The target is a DUF2087 domain-containing protein from Actinomycetota.

Target sequence: MTEQIDQFFNPDGTLISIPVKSAKKIAVLLHIARDLSPTAKYPEKELNAIIAKYHDDTAAIRRHMIEYGILERDSESVYWVSVNS

Starting antibody Fv, with heavy (H:) and light (L:) chains each numbered sequentially: VH: QVQLQQSGPRLVRPSQTLSLTCAISGDSITRKFTFWSWIRQSPSRGLEWLGRTLVAGRGVNDYAVSVKSRITVNPDTSRNQFTLQLNSVTPEDTALYYCARTAYTLENIYFNYFDYWGQGTLVTVSS VL: QSALTQPASVSGSPGQSITISCTGTSSDIGGYNAVNWYQQHPDKAPKVLLYEVSKRPSGVSSRFSGSKSGNTASLTISGLQAEDQADYHCSSLGPDDDWVFGGGTKLTVL

Every structure and binding effect described here is a computed prediction, not a measurement.

## Step 1

For H:L106I/H:Y110F/L:P95R/L:D97G, the predicted effect is negative, so the starting design remains the incumbent, the best so far. In it, H:Tyr110 rests against target Gln4 and Ile5, while L:Asp97 hydrogen-bonds to the backbone of target Ser22. The variant cannot be placed reliably, leaving the cause unresolved.

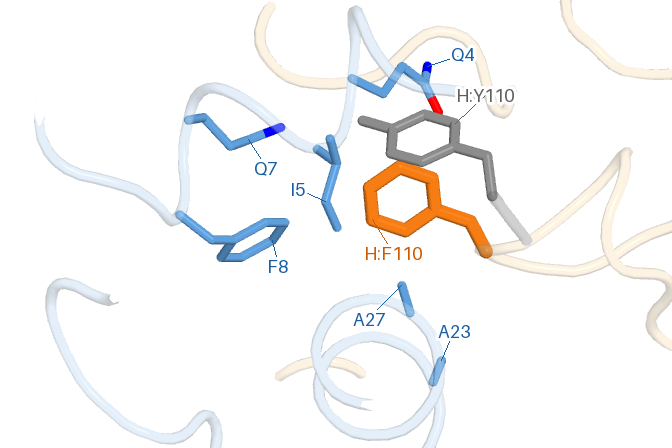
H:Y110F near target Gln4 and Ile5, with the old side chain gray, the new one orange and target residues blue. Dashes in these pictures mark polar contacts in a single prediction; the text goes by what most predictions agree on, which may be fewer bonds.

## Step 2

H:R58I/H:V60S/H:F111L/L:G31K has a negative predicted effect. The incumbent's H:Arg58 meets target Glu67, H:Val60 meets target Tyr68, and H:Phe111 lies against target Phe8 and Lys24. All three side chains shrink, but without a dependable model of the complex, lost packing is only a conjecture.

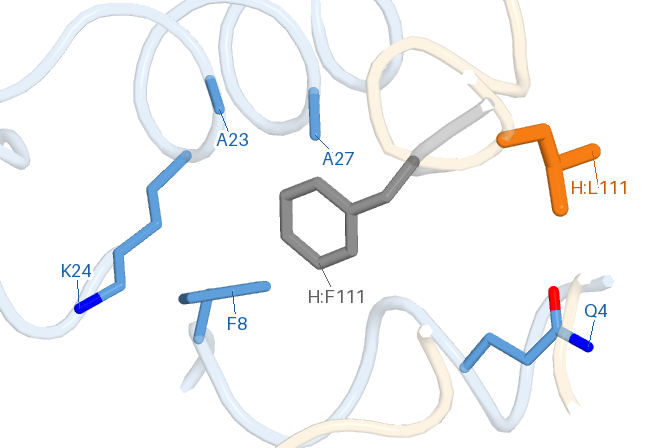
H:F111L, overlaid on the incumbent's pose, near target Phe8 and Lys24.

## Step 3

The predicted effect of H:Y110T is neutral, and the incumbent stays. The smaller threonine still reaches target Gln4 but not Ile5, and H:Phe111 loses target Phe8. These two contacts appear dispensable.

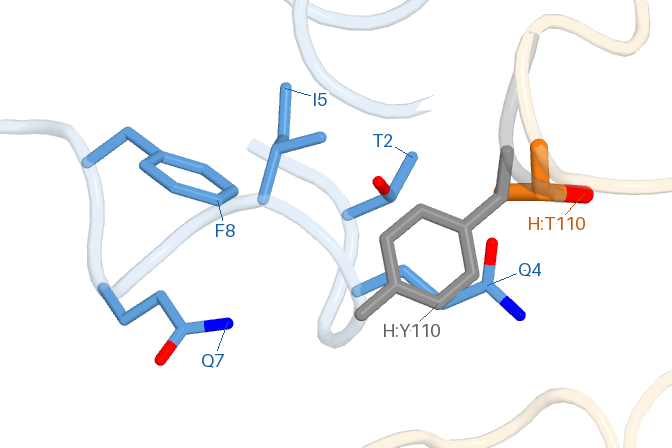
H:Y110T beside target Gln4, Ile5 and Phe8.

## Step 4

H:Y110L is also neutral in predicted effect and is not kept. Leucine contacts target Ala27 instead of Gln4 and Ile5. With both polar and aliphatic replacements tolerated, this position seems not to need an aromatic ring.

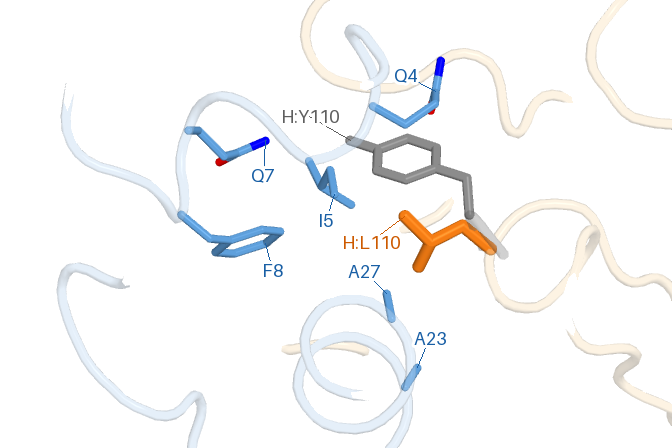
H:Y110L with target Gln4, Ile5 and Ala27.

## Step 5

With H:L54W/H:F111L, the predicted effect is positive, and the pair enters the incumbent. Where H:Leu54 leans on target Tyr68, tryptophan hydrogen-bonds to that residue's backbone and contacts target Ile26. Indole offers both a broad nonpolar face and an NH donor, which plausibly suits this site. H:Leu111 gives up target Phe8 and Lys24 but bonds through its backbone to target Gln4. Neither edit can be credited alone.

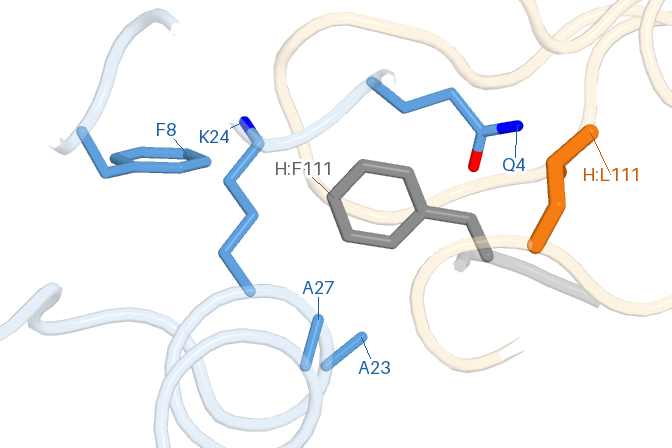
H:F111L among target Gln4, Phe8 and Lys24.

## Step 6

H:W54V/H:Y104M gives a negative predicted effect. Valine loses the bond to target Tyr68 and only grazes Ile26, while methionine contacts target Ile26 in place of the tyrosine's Leu30. Removing either aromatic side chain could be responsible.

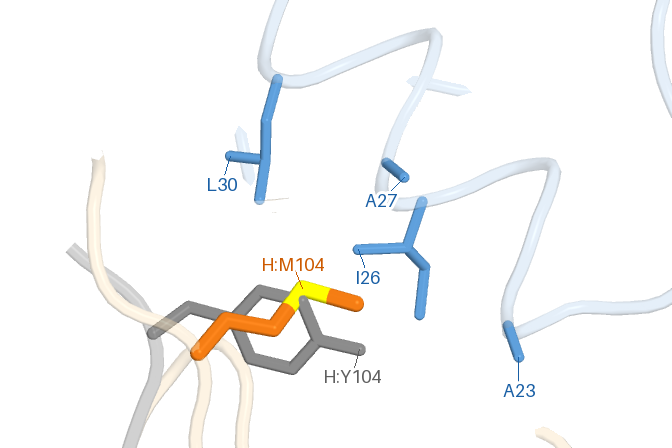
H:Y104M near target Ile26 and Leu30.

## Step 7

For H:R31K, the predicted effect is negligible, and the incumbent stands. Both side chains merely brush target Asn84, so this edit preserves charge at a position that seems peripheral.

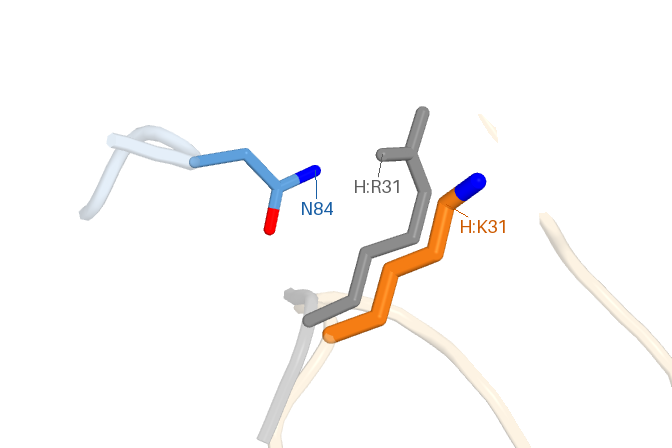
H:R31K beside target Asn84.

## Step 8

The predicted effect of L:L93F is positive, and the edit is kept. The incumbent's leucine has no persistent target contact, whereas phenylalanine reaches target Ala23 and Lys24, probably filling unused space. A salt bridge also appears between L:Asp96 and target Lys21, as does a hydrogen bond between H:Asp62 and target Ser22.

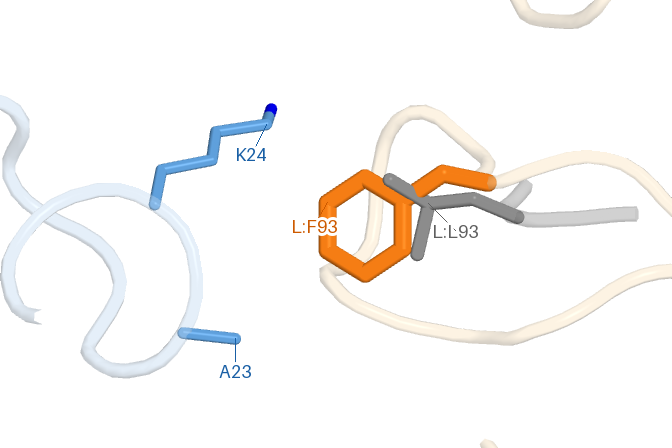
L:L93F with target Ala23 and Lys24.

## Step 9

On its own, H:R58I has a negative predicted effect. Isoleucine preserves the packing and backbone-to-backbone hydrogen bond with target Glu67, but cannot form arginine's salt bridge to it. The missing charge pair is the likely cost.

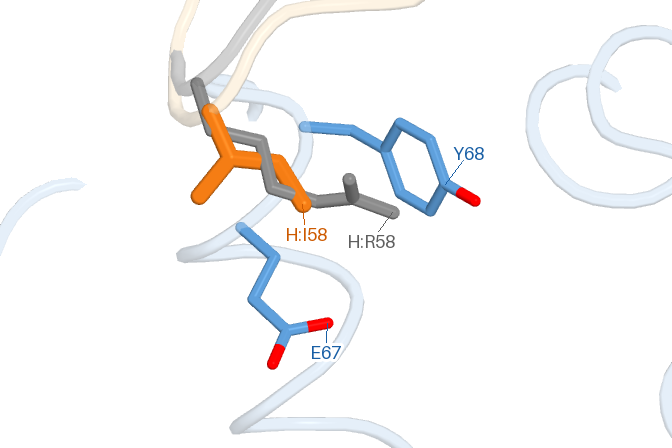
H:R58I beside target Glu67 and Tyr68.

## Step 10

For L:D97P, the predicted effect is strongly negative. Aspartate sits against target Lys21 and Ala23 and hydrogen-bonds to the backbone of Ser22 and Ala23; proline makes no lasting contact. A target helix begins here, and the exposed NH groups at such a start suit a carboxylate. Proline probably forfeits this cap and may also distort the binder's loop.

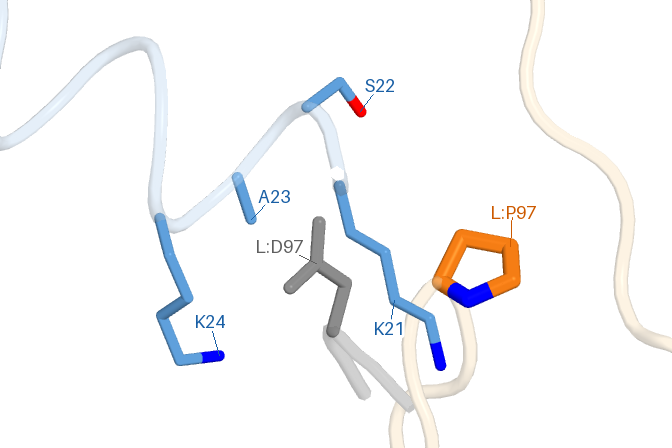
L:D97P near target Lys21 through Lys24.

## Step 11

H:F33Y/H:R58I/H:I109P/H:Y113P has a positive predicted effect, and all four edits carry forward. H:Tyr33 keeps the ring contacts with target Leu30 and Ile70 and adds hydrogen bonds to the backbone of Ile70 and Ser82. Next to it, H:Lys32 gains a salt bridge to target Glu72.

H:Pro109 retains target Leu30 but loses His31 and Arg34, and H:Pro113, like the tyrosine before it, has no stable target contact. H:Ile58 again sacrifices the salt bridge. The new polar bonds, or loop stiffening by the prolines, may outweigh that loss, but their shares cannot be separated.

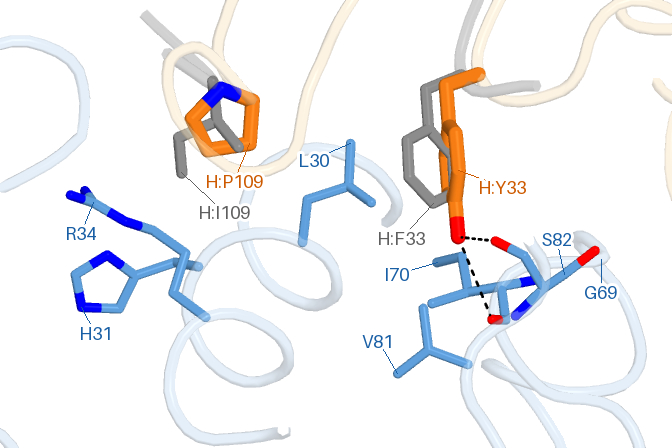
H:F33Y/H:I109P with target Leu30, His31, Arg34, Ile70 and Ser82.

## Step 12

The predicted effect of H:A56S/L:E52K is neutral, so neither edit is adopted. Serine, like alanine, only skims target Glu67 through Gly69. Lysine loses the glutamate's contact with target Gln4, apparently at little cost.

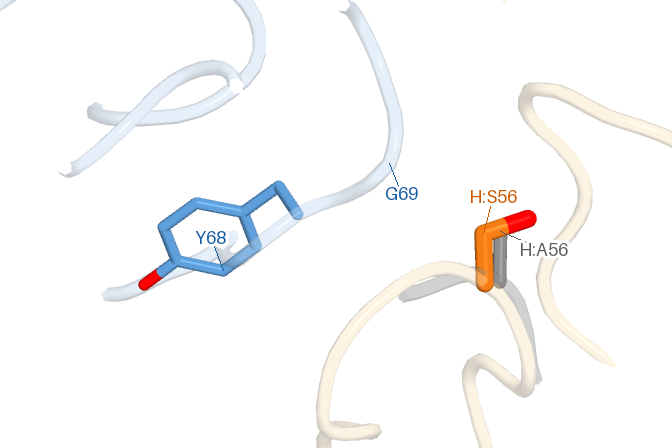
H:A56S near target Tyr68 and Gly69.

## Step 13

H:K32R/H:L111Y/L:Y32N/L:D97N produces a large negative predicted effect. Arginine preserves the lysine's bonds and H:Tyr111 adds packing, but L:Asn32 abandons the ring's contacts with target Gln7, Phe8 and Lys24. L:Asn97 still forms hydrogen bonds, yet lacks the aspartate's salt bridge to target Lys24. The light-chain losses are thus the likelier causes.

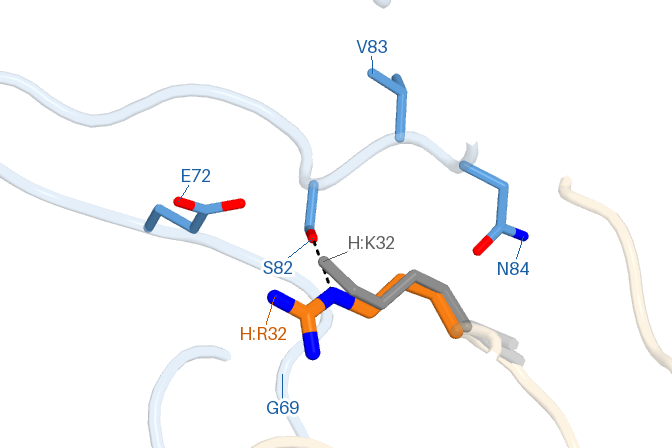
H:K32R among target Glu72, Ser82 and Asn84.

## Step 14

With H:P109Y/L:G94W, the predicted effect is negative. Tyrosine extends beyond target Leu30 to His31 and Arg34, and L:Trp94 bonds through its backbone to target Lys24, which glycine only grazes. However, H:Lys32 loses its salt bridge to target Glu72, and H:Tyr33 its bond to target Ile70. The added bulk may displace more valuable interactions.

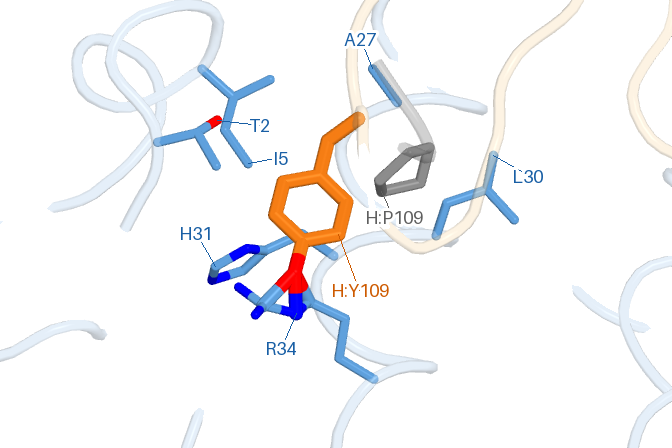
H:P109Y near target Leu30, His31 and Arg34.

## Step 15

L:V53N has a positive predicted effect and joins the incumbent. Valine makes no consistent target contact and asparagine scarcely reaches target Glu3, so direct contacts do not explain the gain. It may be indirect: H:Trp54 now lies against target Tyr68, and H:Tyr104 contacts target Ala23 and bonds to its backbone.

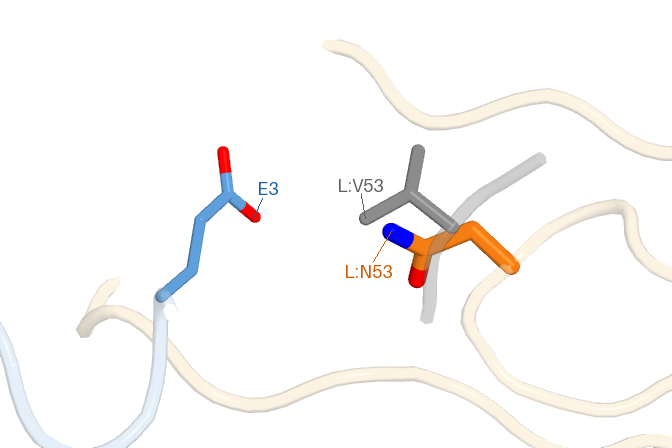
L:V53N beside target Glu3.

## Step 16

For H:K32Q/H:Y33S/H:L111Y/L:E52M, the predicted effect is strongly negative. Uncharged glutamine loses the salt bridge to target Glu72, while serine surrenders the tyrosine's packing against target Leu30 and Ile70 and its bonds to the target backbone. H:Tyr111 gains contact with target Ala23, and L:Met52 stays off the interface. The first two edits are plausible culprits, though neither is isolated.

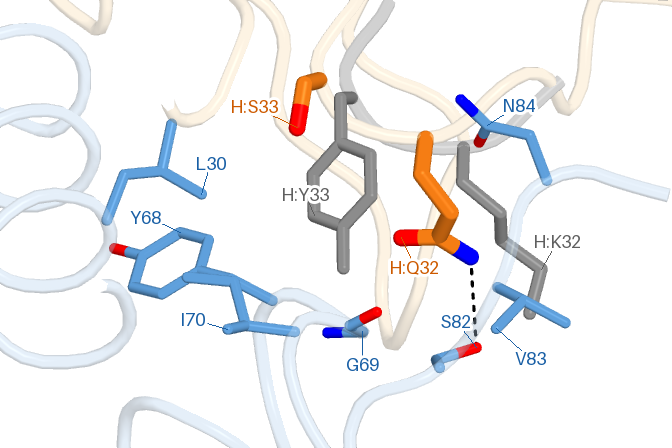
H:K32Q/H:Y33S with target Leu30, Ile70, Ser82 and Asn84.

## Step 17

H:Y33F/H:F35R/H:E107Y/L:D97T has a sharply negative predicted effect. The edits remove the H:Tyr33 hydroxyl and the L:Asp97 carboxylate, and put a charge where H:Phe35 meets the nonpolar target Ile26. Each could hurt, but the modelled complex is too uncertain to tell.

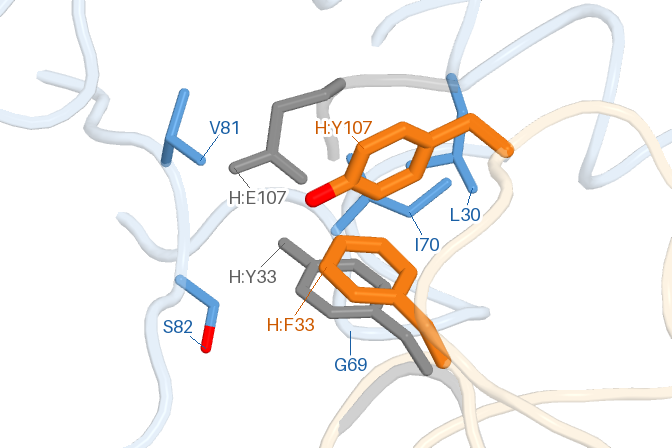
H:Y33F/H:E107Y, overlaid on the incumbent's pose, near target Leu30, Ile70 and Ser82.

## What the predictions favor

The best design is the incumbent from step 15, predicted to be far better than the start. It carries H:F33Y/H:L54W/H:R58I/H:I109P/H:F111L/H:Y113P and L:V53N/L:L93F.

Final sequence: VH: QVQLQQSGPRLVRPSQTLSLTCAISGDSITRKYTFWSWIRQSPSRGLEWLGRTWVAGIGVNDYAVSVKSRITVNPDTSRNQFTLQLNSVTPEDTALYYCARTAYTLENPYLNPFDYWGQGTLVTVSS VL: QSALTQPASVSGSPGQSITISCTGTSSDIGGYNAVNWYQQHPDKAPKVLLYENSKRPSGVSSRFSGSKSGNTASLTISGLQAEDQADYHCSSFGPDDDWVFGGGTKLTVL

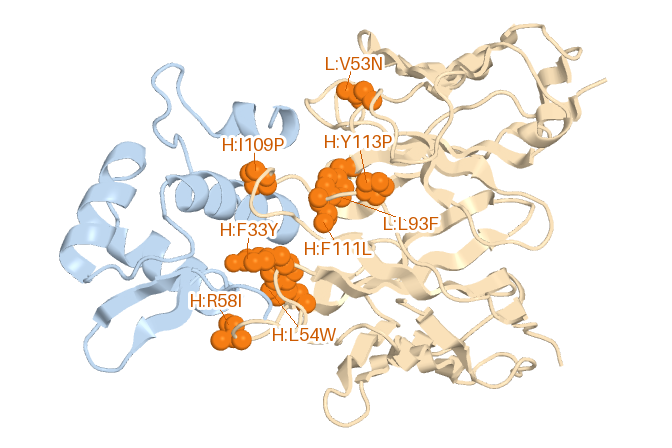
The final complex, with the target pale blue, the binder pale orange and side chains that differ from the start as orange spheres.

The predictions favor aromatic side chains over the target's nonpolar Ala23, Ile26, Leu30 and Ile70. H:Phe35 and L:Phe93 supply packing, while H:Tyr33, H:Trp54 and H:Tyr104 also hydrogen-bond to the target backbone. Of these, only L:Phe93 is supported by an isolated edit.

Around this patch, they favor matched charges: L:Asp97 at the helix start by target Lys24, and H:Lys32 near target Glu72. H:Arg58 beats isoleucine opposite target Glu67 when compared alone, although the final design lacks it. At the rim, polar L:Asn53 is preferred to valine, while H:Arg31 and H:Tyr110 tolerate the single edits tried.

Above all, the predictions argue against replacing L:Asp97, since every variant that does so fares worse. Less directly, they discourage shrinking H:Tyr33, H:Trp54 or L:Tyr32, and adding bulk that gains contacts at the expense of existing polar bonds.